Side-chain changes in a minibinder for a bacterial GYD domain-containing protein

A threonine at the start of a helix marks the binding site on this bacterial GYD domain-containing protein, offering a partner both its hydroxyl and its backbone for hydrogen bonds. Nearby lie a lysine, a strand of small polar residues and a hydrophobic patch. Variants of an 83-residue helical minibinder were ranked against this surface, each made from the running best and compared with it. All structures and effects on binding were computed, and none has been tested by experiment.

Target sequence: MSTFIMFGKYTAEGFTNMSQERTEKIVEIIKKRNGNILKMFAILGEYDLLFLVDFQNTKTAMQTSVEISHYSGISFSTSPALPVEMFDELMGGGFFSDWESPQS

Starting binder sequence: SKEIDEAKRKLEEAHRSGNEIAIAQAMTRYMDLLGPALDEGEIEEALTLLRSVYETIKNPYFKEDVGDYIDFLEDFIEELRNQ

Structure prediction before any mutation:
Amino acid sequence: MSTFIMFGKYTAEGFTNMSQERTEKIVEIIKKRNGNILKMFAILGEYDLLFLVDFQNTKTAMQTSVEISHYSGISFSTSPALPVEMFDELMGGGFFSDWESPQS
Amino acid sequence: SKEIDEAKRKLEEAHRSGNEIAIAQAMTRYMDLLGPALDEGEIEEALTLLRSVYETIKNPYFKEDVGDYIDFLEDFIEELRNQ
């Protein structure tokens, strides 16, 4: 399971077709592909929606992103989320080595 | 589309640079634009480029992601051809 960040931006059609039924269908599509929805936000900025979803792999996340985009008229941008410790290793270390972990 | 062509060019530039984080970021953008558009010719162009990236990318985490994108595109183009 990997975490994906899904930013949604309304198209003109998507904005005019907002409904509870559309939201329920989007959630259904995500769950059908075994997505685990962690959070869903309406955003008051450049993007209109933010979903945090766990998927098995990037292929499944992409399939889901395309399906909900086509269904809803909302343009989704879907990004794999890289753990910060892995990012630090890729960058040669040091970016997060002095960071104290929050009390979990 | 002009946005898809620009995203493709940015991925090619990142690939030539060898910066694998830049490659991953450019690939995410390219796939986001390509996914909704899904034209067979554009999918074939994407597969050619992604396979080239796959052959040279060294980090196993990024290599796995590129492989996943290739698998996605291969499945999708097969579905289009079977319609």

The first mutant combined Asp65Tyr and Asp68Asn in the binder's fourth helix. Asp65 had hydrogen-bonded to that threonine, the target's Thr58, while Asp68 had bonded to its backbone and rested against both it and the neighbouring Lys59. The modelled interface deteriorated sharply, and the binder could no longer be placed reliably. Acidic side chains often suit the start of a helix, so losing both may have been costly, as may the added bulk of tyrosine.

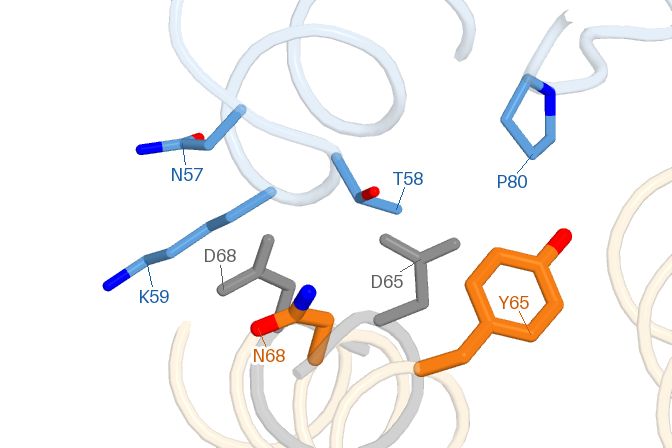
Asp65Tyr and Asp68Asn, with old side chains in gray, new ones in orange, and the target's Asn57, Thr58, Lys59 and Pro80 in blue. Throughout, dashed lines are the polar contacts of just the one model drawn; a bond that most other predictions lack is treated as absent in the text.

Further along the same helix, Phe72Leu replaced a ring that lay against the target's Met62, Gln63 and Val66. Predicted binding was essentially unchanged. Leucine touched the target's Lys59, Met62 and Gln63, while the binder's Phe76 took over the Val66 contact and its Leu38 met the target's His70. A smaller hydrophobic residue apparently sufficed with help from its neighbours, but the mutation was not kept.

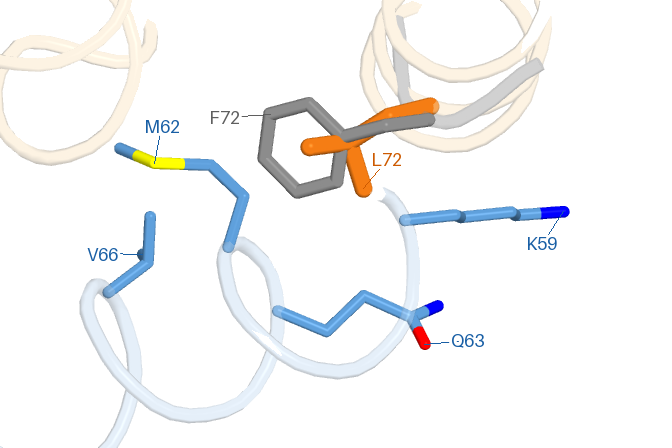
Phe72Leu beside the target's Lys59, Met62, Gln63 and Val66.

Asp68Gly removed the binder side chain that bonded to the backbone of the target's Thr58 and leaned on Thr58 and Lys59. The modelled interaction stayed about as strong. Glycine only grazed those residues, although the binder's Phe72 now reached Lys59, and its Asp32 lost a bond to the backbone of the target's Thr78. Asp68 thus seemed dispensable when changed alone. The starting design remained the running best.

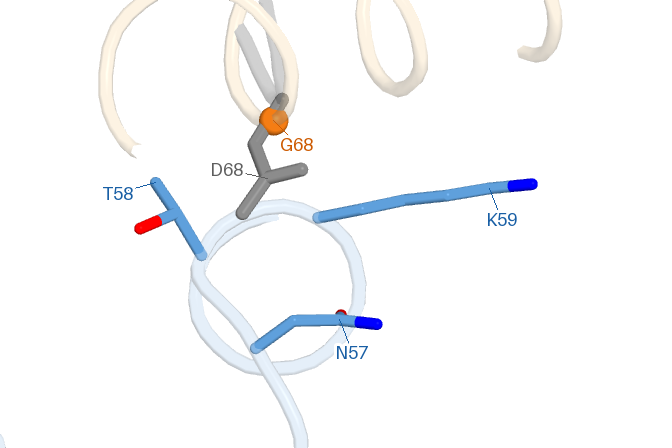
Asp68Gly near the target's Asn57, Thr58 and Lys59.

Phe62Leu and Phe72Ile exchanged two rings on the binder's fourth helix for aliphatic side chains. Phe62 had only brushed the target's Leu90, whereas Phe72 had covered the target's Met62, Gln63 and Val66. The pair was predicted to weaken binding greatly, leaving no dependable bound arrangement. Since leucine had been tolerated at position 72, isoleucine's branch near the backbone may have fitted poorly, but the change at 62 could also have been responsible.

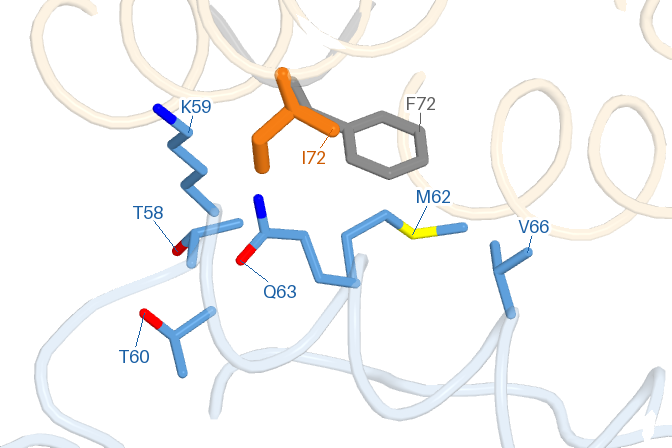
Phe72Ile, overlaid on the earlier design's pose, with target residues including Lys59, Met62, Gln63 and Val66.

In the binder's second helix, Met31Ile altered a residue that touched the target's Met62. The modelled interaction became much weaker, and the binder's position was uncertain. Methionine is long and flexible, so the shorter, stiffer isoleucine may have disturbed packing at the interface or within the binder, though there were no reliable contacts to confirm this.

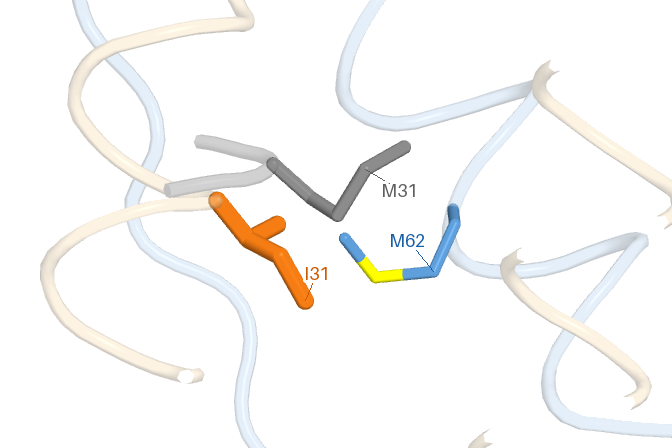
Met31Ile next to the target's Met62.

Ile21Lys and Asp32Leu came together on that second helix. Ile21 had nestled against the target's Phe87 and Met91, and Asp32 had hydrogen-bonded to Ser77 and the Thr78 backbone on the target's strand. The modelled interface deteriorated severely, with no convincing placement of the binder. Either mutation could explain it, since one put a charge at a hydrophobic patch and the other removed a side chain's ability to hydrogen-bond.

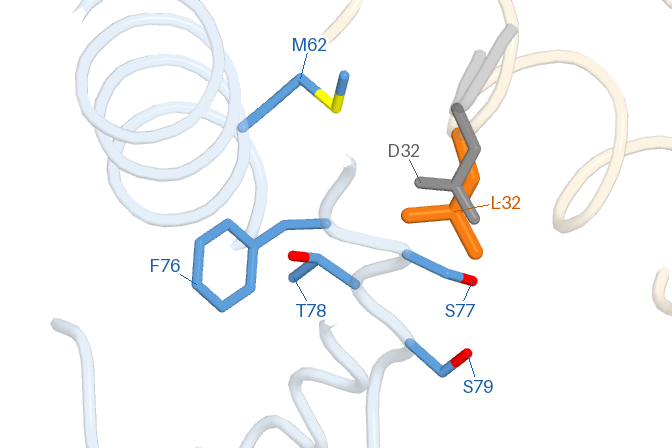
Asp32Leu, superimposed on the earlier design's pose, with the target's Met62 and Phe76 through Ser79.

Another mutant paired Asp32Leu with Asp68Ala, replacing the aspartates that bonded to the target's strand and Thr58 backbone, respectively. This combination was predicted to weaken binding, and again no trustworthy complex emerged. Because glycine had been tolerated at binder position 68, the lost hydrogen bonds at 32 were the likelier cause, although Asp32Leu was never tried alone.

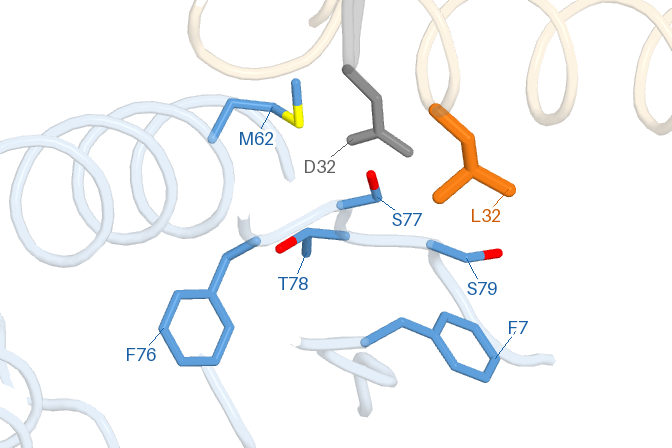
Asp32Leu among the target's Phe7, Met62 and Phe76 through Ser79.

Asp32Asn and Asp65Gln put neutral amides in place of the binder's acids that bonded to the target's Ser77 and Thr78 backbone and to its Thr58. The modelled interface improved greatly. Both new residues kept those hydrogen bonds, and Asn32 also packed against Thr78, while the binder's Met31 lost touch with the target's Met62. Amides may have supplied the same bonds at a lower cost of shedding water, though the credit could not be divided between them. This mutant became the running best.

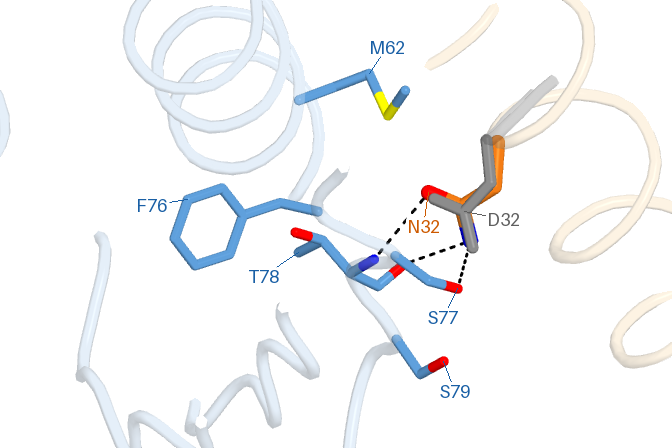
Asp32Asn with the target's Met62 and strand residues Phe76 through Ser79.

On that background, Thr28Gln lengthened a residue of the binder's second helix that sat against the target's Ser79. The modelled interaction got weaker. Glutamine kept the contact and bonded to the backbone of the target's Thr78. The binder's Asn32 traded its packing on Thr78 for a bond to Ser79, and its Phe62 reached the target's Met91. These contacts did not explain the decline, a reminder that extra hydrogen bonds need not help.

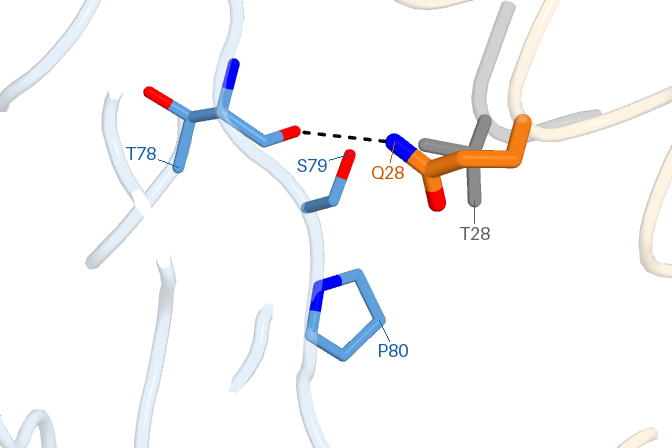
Thr28Gln alongside the target's Thr78, Ser79 and Pro80.

Thr28Leu placed a hydrophobic side chain at the same spot opposite the target's Ser79. Little changed in predicted binding, and threonine stayed. Leucine preserved the Ser79 contact, although packing was lost between binder Asn32 and target Thr78, and between binder Tyr69 and target Met62. Simple contact with the strand may be all that position 28 contributed.

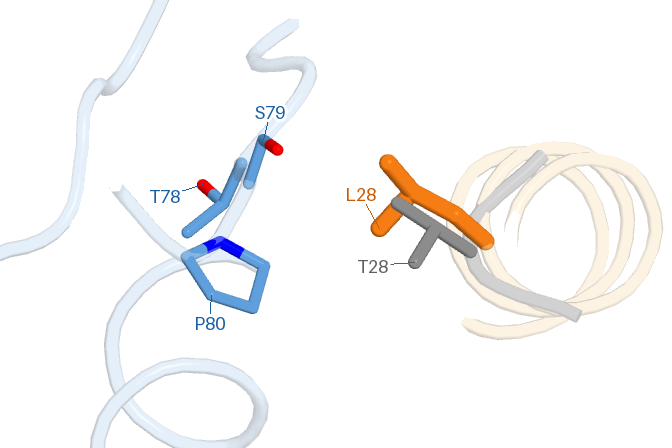
Thr28Leu facing the target's Thr78, Ser79 and Pro80.

Asp75Glu extended an acid on the binder's fourth helix that lay against the target's Lys59 and formed a salt bridge with it. The modelled interaction held roughly steady. Glutamate retained the bridge and added a hydrogen bond to the target's Gln63, but neither it nor the binder's Asp71 still packed against the lysine. Either acid seemed able to serve, and aspartate was retained.

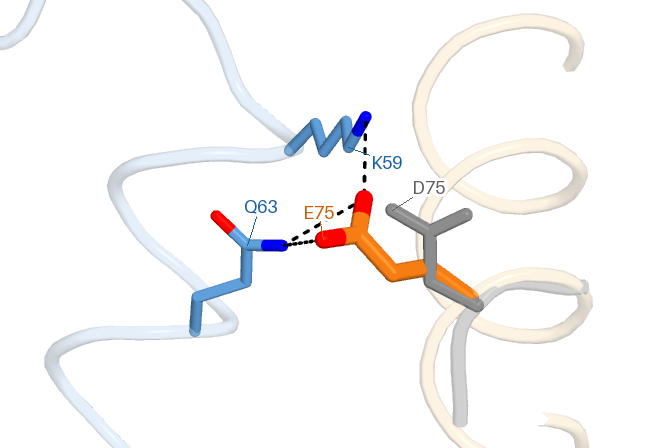
Asp75Glu with the target's Lys59 and Gln63.

Gln65Tyr swapped the binder's amide bonded to the target's Thr58 for an aromatic ring. The modelled interface deteriorated. Tyrosine lay against the target's Thr58 and Pro80 but made no hydrogen bond, suggesting that added packing was a poor substitute for a well-placed polar group here.

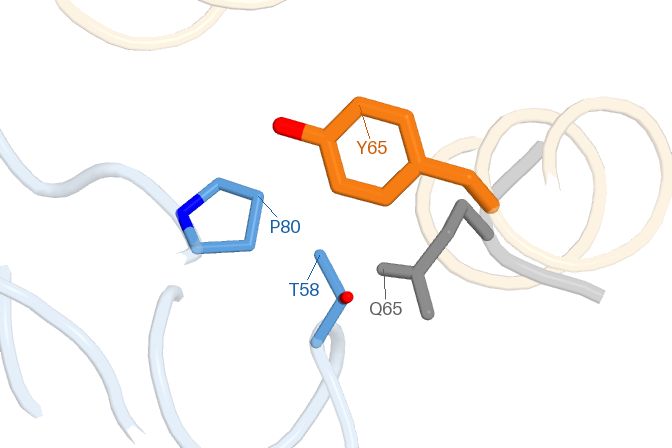
Gln65Tyr beside the target's Thr58 and Pro80.

Phe62Ile changed a residue on the binder's fourth helix that had no consistent contact with the target in the running best. The mutation was predicted to strengthen binding. Isoleucine settled against the target's Met91, as did the binder's Tyr61, and the binder's Ile21 reached the target's Phe95. The smaller side chain probably let these hydrophobic surfaces fit together more closely. Ile62 was carried forward.

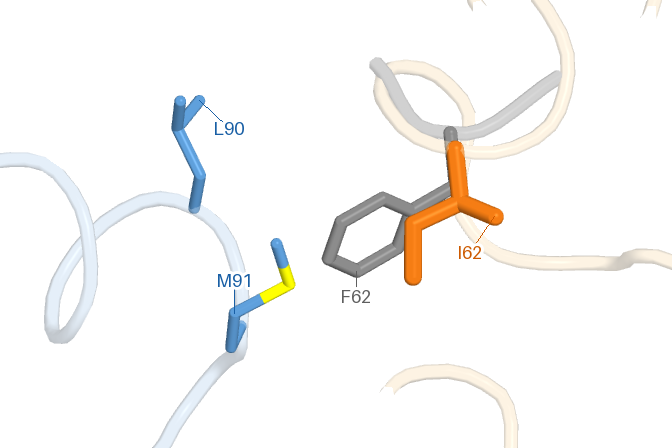
Phe62Ile near the target's Leu90 and Met91.

In a nearby binder loop, Asn59Trp replaced a residue that hydrogen-bonded to the backbone of the target's Leu90. The modelled interaction grew far weaker. Tryptophan touched Leu90 without that bond. The binder's Ile21 lost the target's Met91 and Phe95, its Tyr61 exchanged the target's Leu90 for Met86, and its Pro36 gained a backbone bond to the target's His70. The large ring seemingly both removed a polar anchor and unsettled the hydrophobic packing.

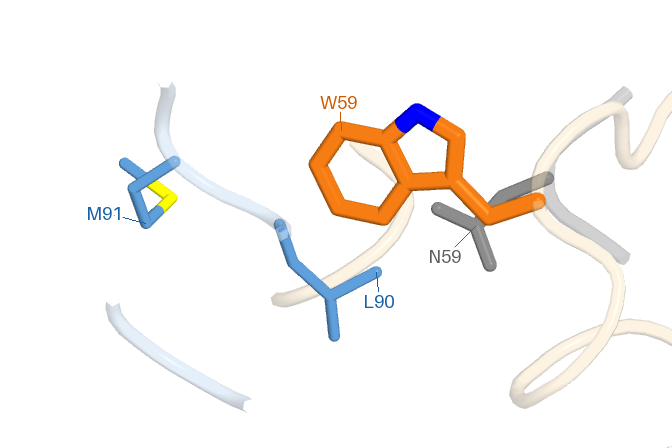
Asn59Trp next to the target's Leu90 and Met91.

Gln65Asp and Asp68Ser changed the binder residues bonded to the target's Thr58, with Asp68 also resting on the target's Lys59. A large weakening of binding was predicted. Asp65 still bonded to Thr58, but Ser68 bonded to the Lys59 backbone instead. Farther away, the binder's Asn59 lost its bond to the target's Leu90, and its Ile21 and Tyr61 shifted partners on the hydrophobic patch. The result was consistent with a preference for glutamine at 65, though serine may have shared the blame.

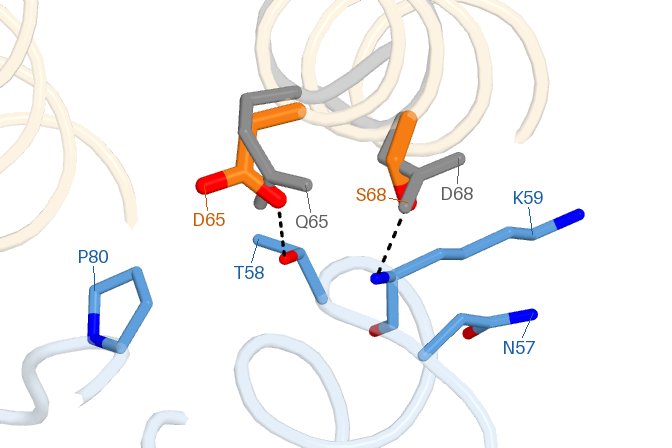
Gln65Asp and Asp68Ser with the target's Asn57, Thr58, Lys59 and Pro80.

Asp68His and Phe72Asn altered successive turns of the binder's fourth helix, where aspartate had met the target's Thr58 and Lys59 and phenylalanine its Met62, Gln63 and Val66. The modelled interface deteriorated markedly, and no binding geometry could be assigned with confidence. A small polar asparagine would probably cover methionine and valine poorly, but the effect of histidine could not be separated out.

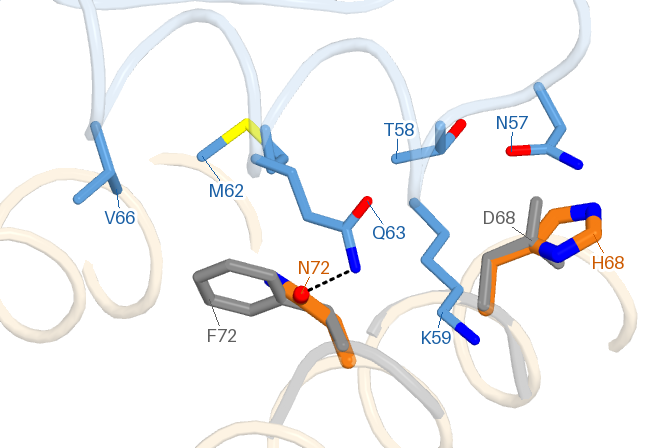
Asp68His and Phe72Asn opposite target residues including Thr58, Lys59, Met62, Gln63 and Val66.

Leu38Gln introduced a polar side chain at a binder loop position that lacked any lasting target contact. The modelled interaction got stronger. Glutamine only skimmed the target's His70, while the binder's Asp75 gained a hydrogen bond to the target's Gln63. A polar residue may have suited this edge of the interface, although so faint a direct contact explained little. The mutation joined the running best.

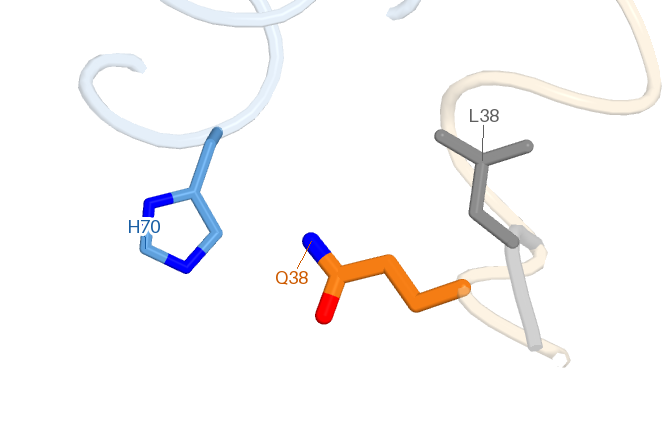
Leu38Gln near the target's His70.

Ile21Ala and Asp68Glu changed separate parts of the binder. Ile21 had been in contact with the target's Phe87, Met91 and Phe95, and Asp68 had rested on the target's Thr58 and bonded to its backbone. Together they were predicted to weaken binding. Alanine scarcely reached Phe87 and Met91, while glutamate lay against the target's Asn57 and Thr58 and bonded to its Lys59 backbone. Lost hydrophobic contact was a plausible cause, though the relocated hydrogen bond might also have mattered.

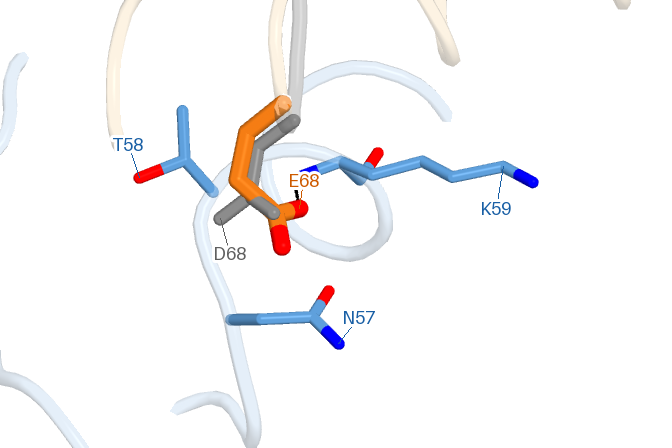
Asp68Glu beside the target's Asn57, Thr58 and Lys59.

The best design overall carried Asp32Asn, Leu38Gln, Phe62Ile and Asp65Gln. Its interface was modelled with confidence and was greatly improved over that of the starting binder.

Final binder sequence: SKEIDEAKRKLEEAHRSGNEIAIAQAMTRYMNLLGPAQDEGEIEEALTLLRSVYETIKNPYIKEQVGDYIDFLEDFIEELRNQ

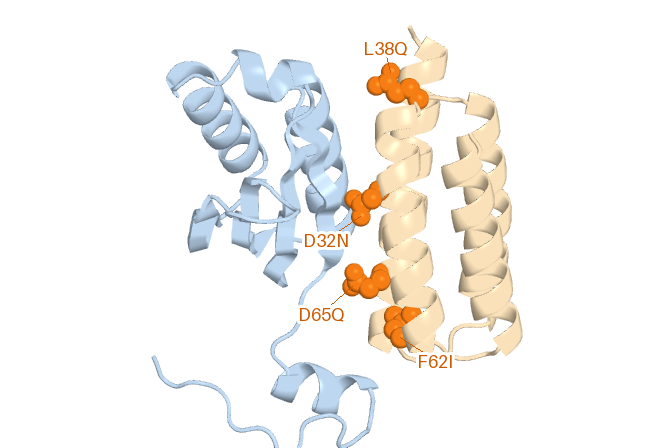
The whole final complex, with the target in pale blue, the binder in pale orange and side chains that differ from the start as orange spheres.

The predictions favored a binder that covered the target's hydrophobic patch with well-fitted side chains: Ile21 against the target's Phe87, Met91 and Phe95, Tyr61 against its Leu82, Leu90 and Met91, and Ile62 against its Met91. On the target helix bearing Met62 and Val66, they favored phenylalanine or leucine from binder position 72. Beside it, the binder's Tyr69 and Asp71 added packing, and either acid at 75 paired with the target's Lys59.

At the polar sites, the predictions favored amides on the binder: Asn59 at the target's Leu90 backbone and, introduced as a pair, Asn32 at its strand and Gln65 at its Thr58. Glutamine was also preferred to leucine at binder position 38, while 28 accepted threonine or leucine and 68 tolerated glycine. The single changes to avoid were glutamine at 28, isoleucine at 31, and large aromatic rings in place of the hydrogen-bonding residues at 59 and 65. Less certainly, because they appeared only in double mutants, the predictions argued against lysine or alanine at 21, leucine at 32, and isoleucine or asparagine at 72.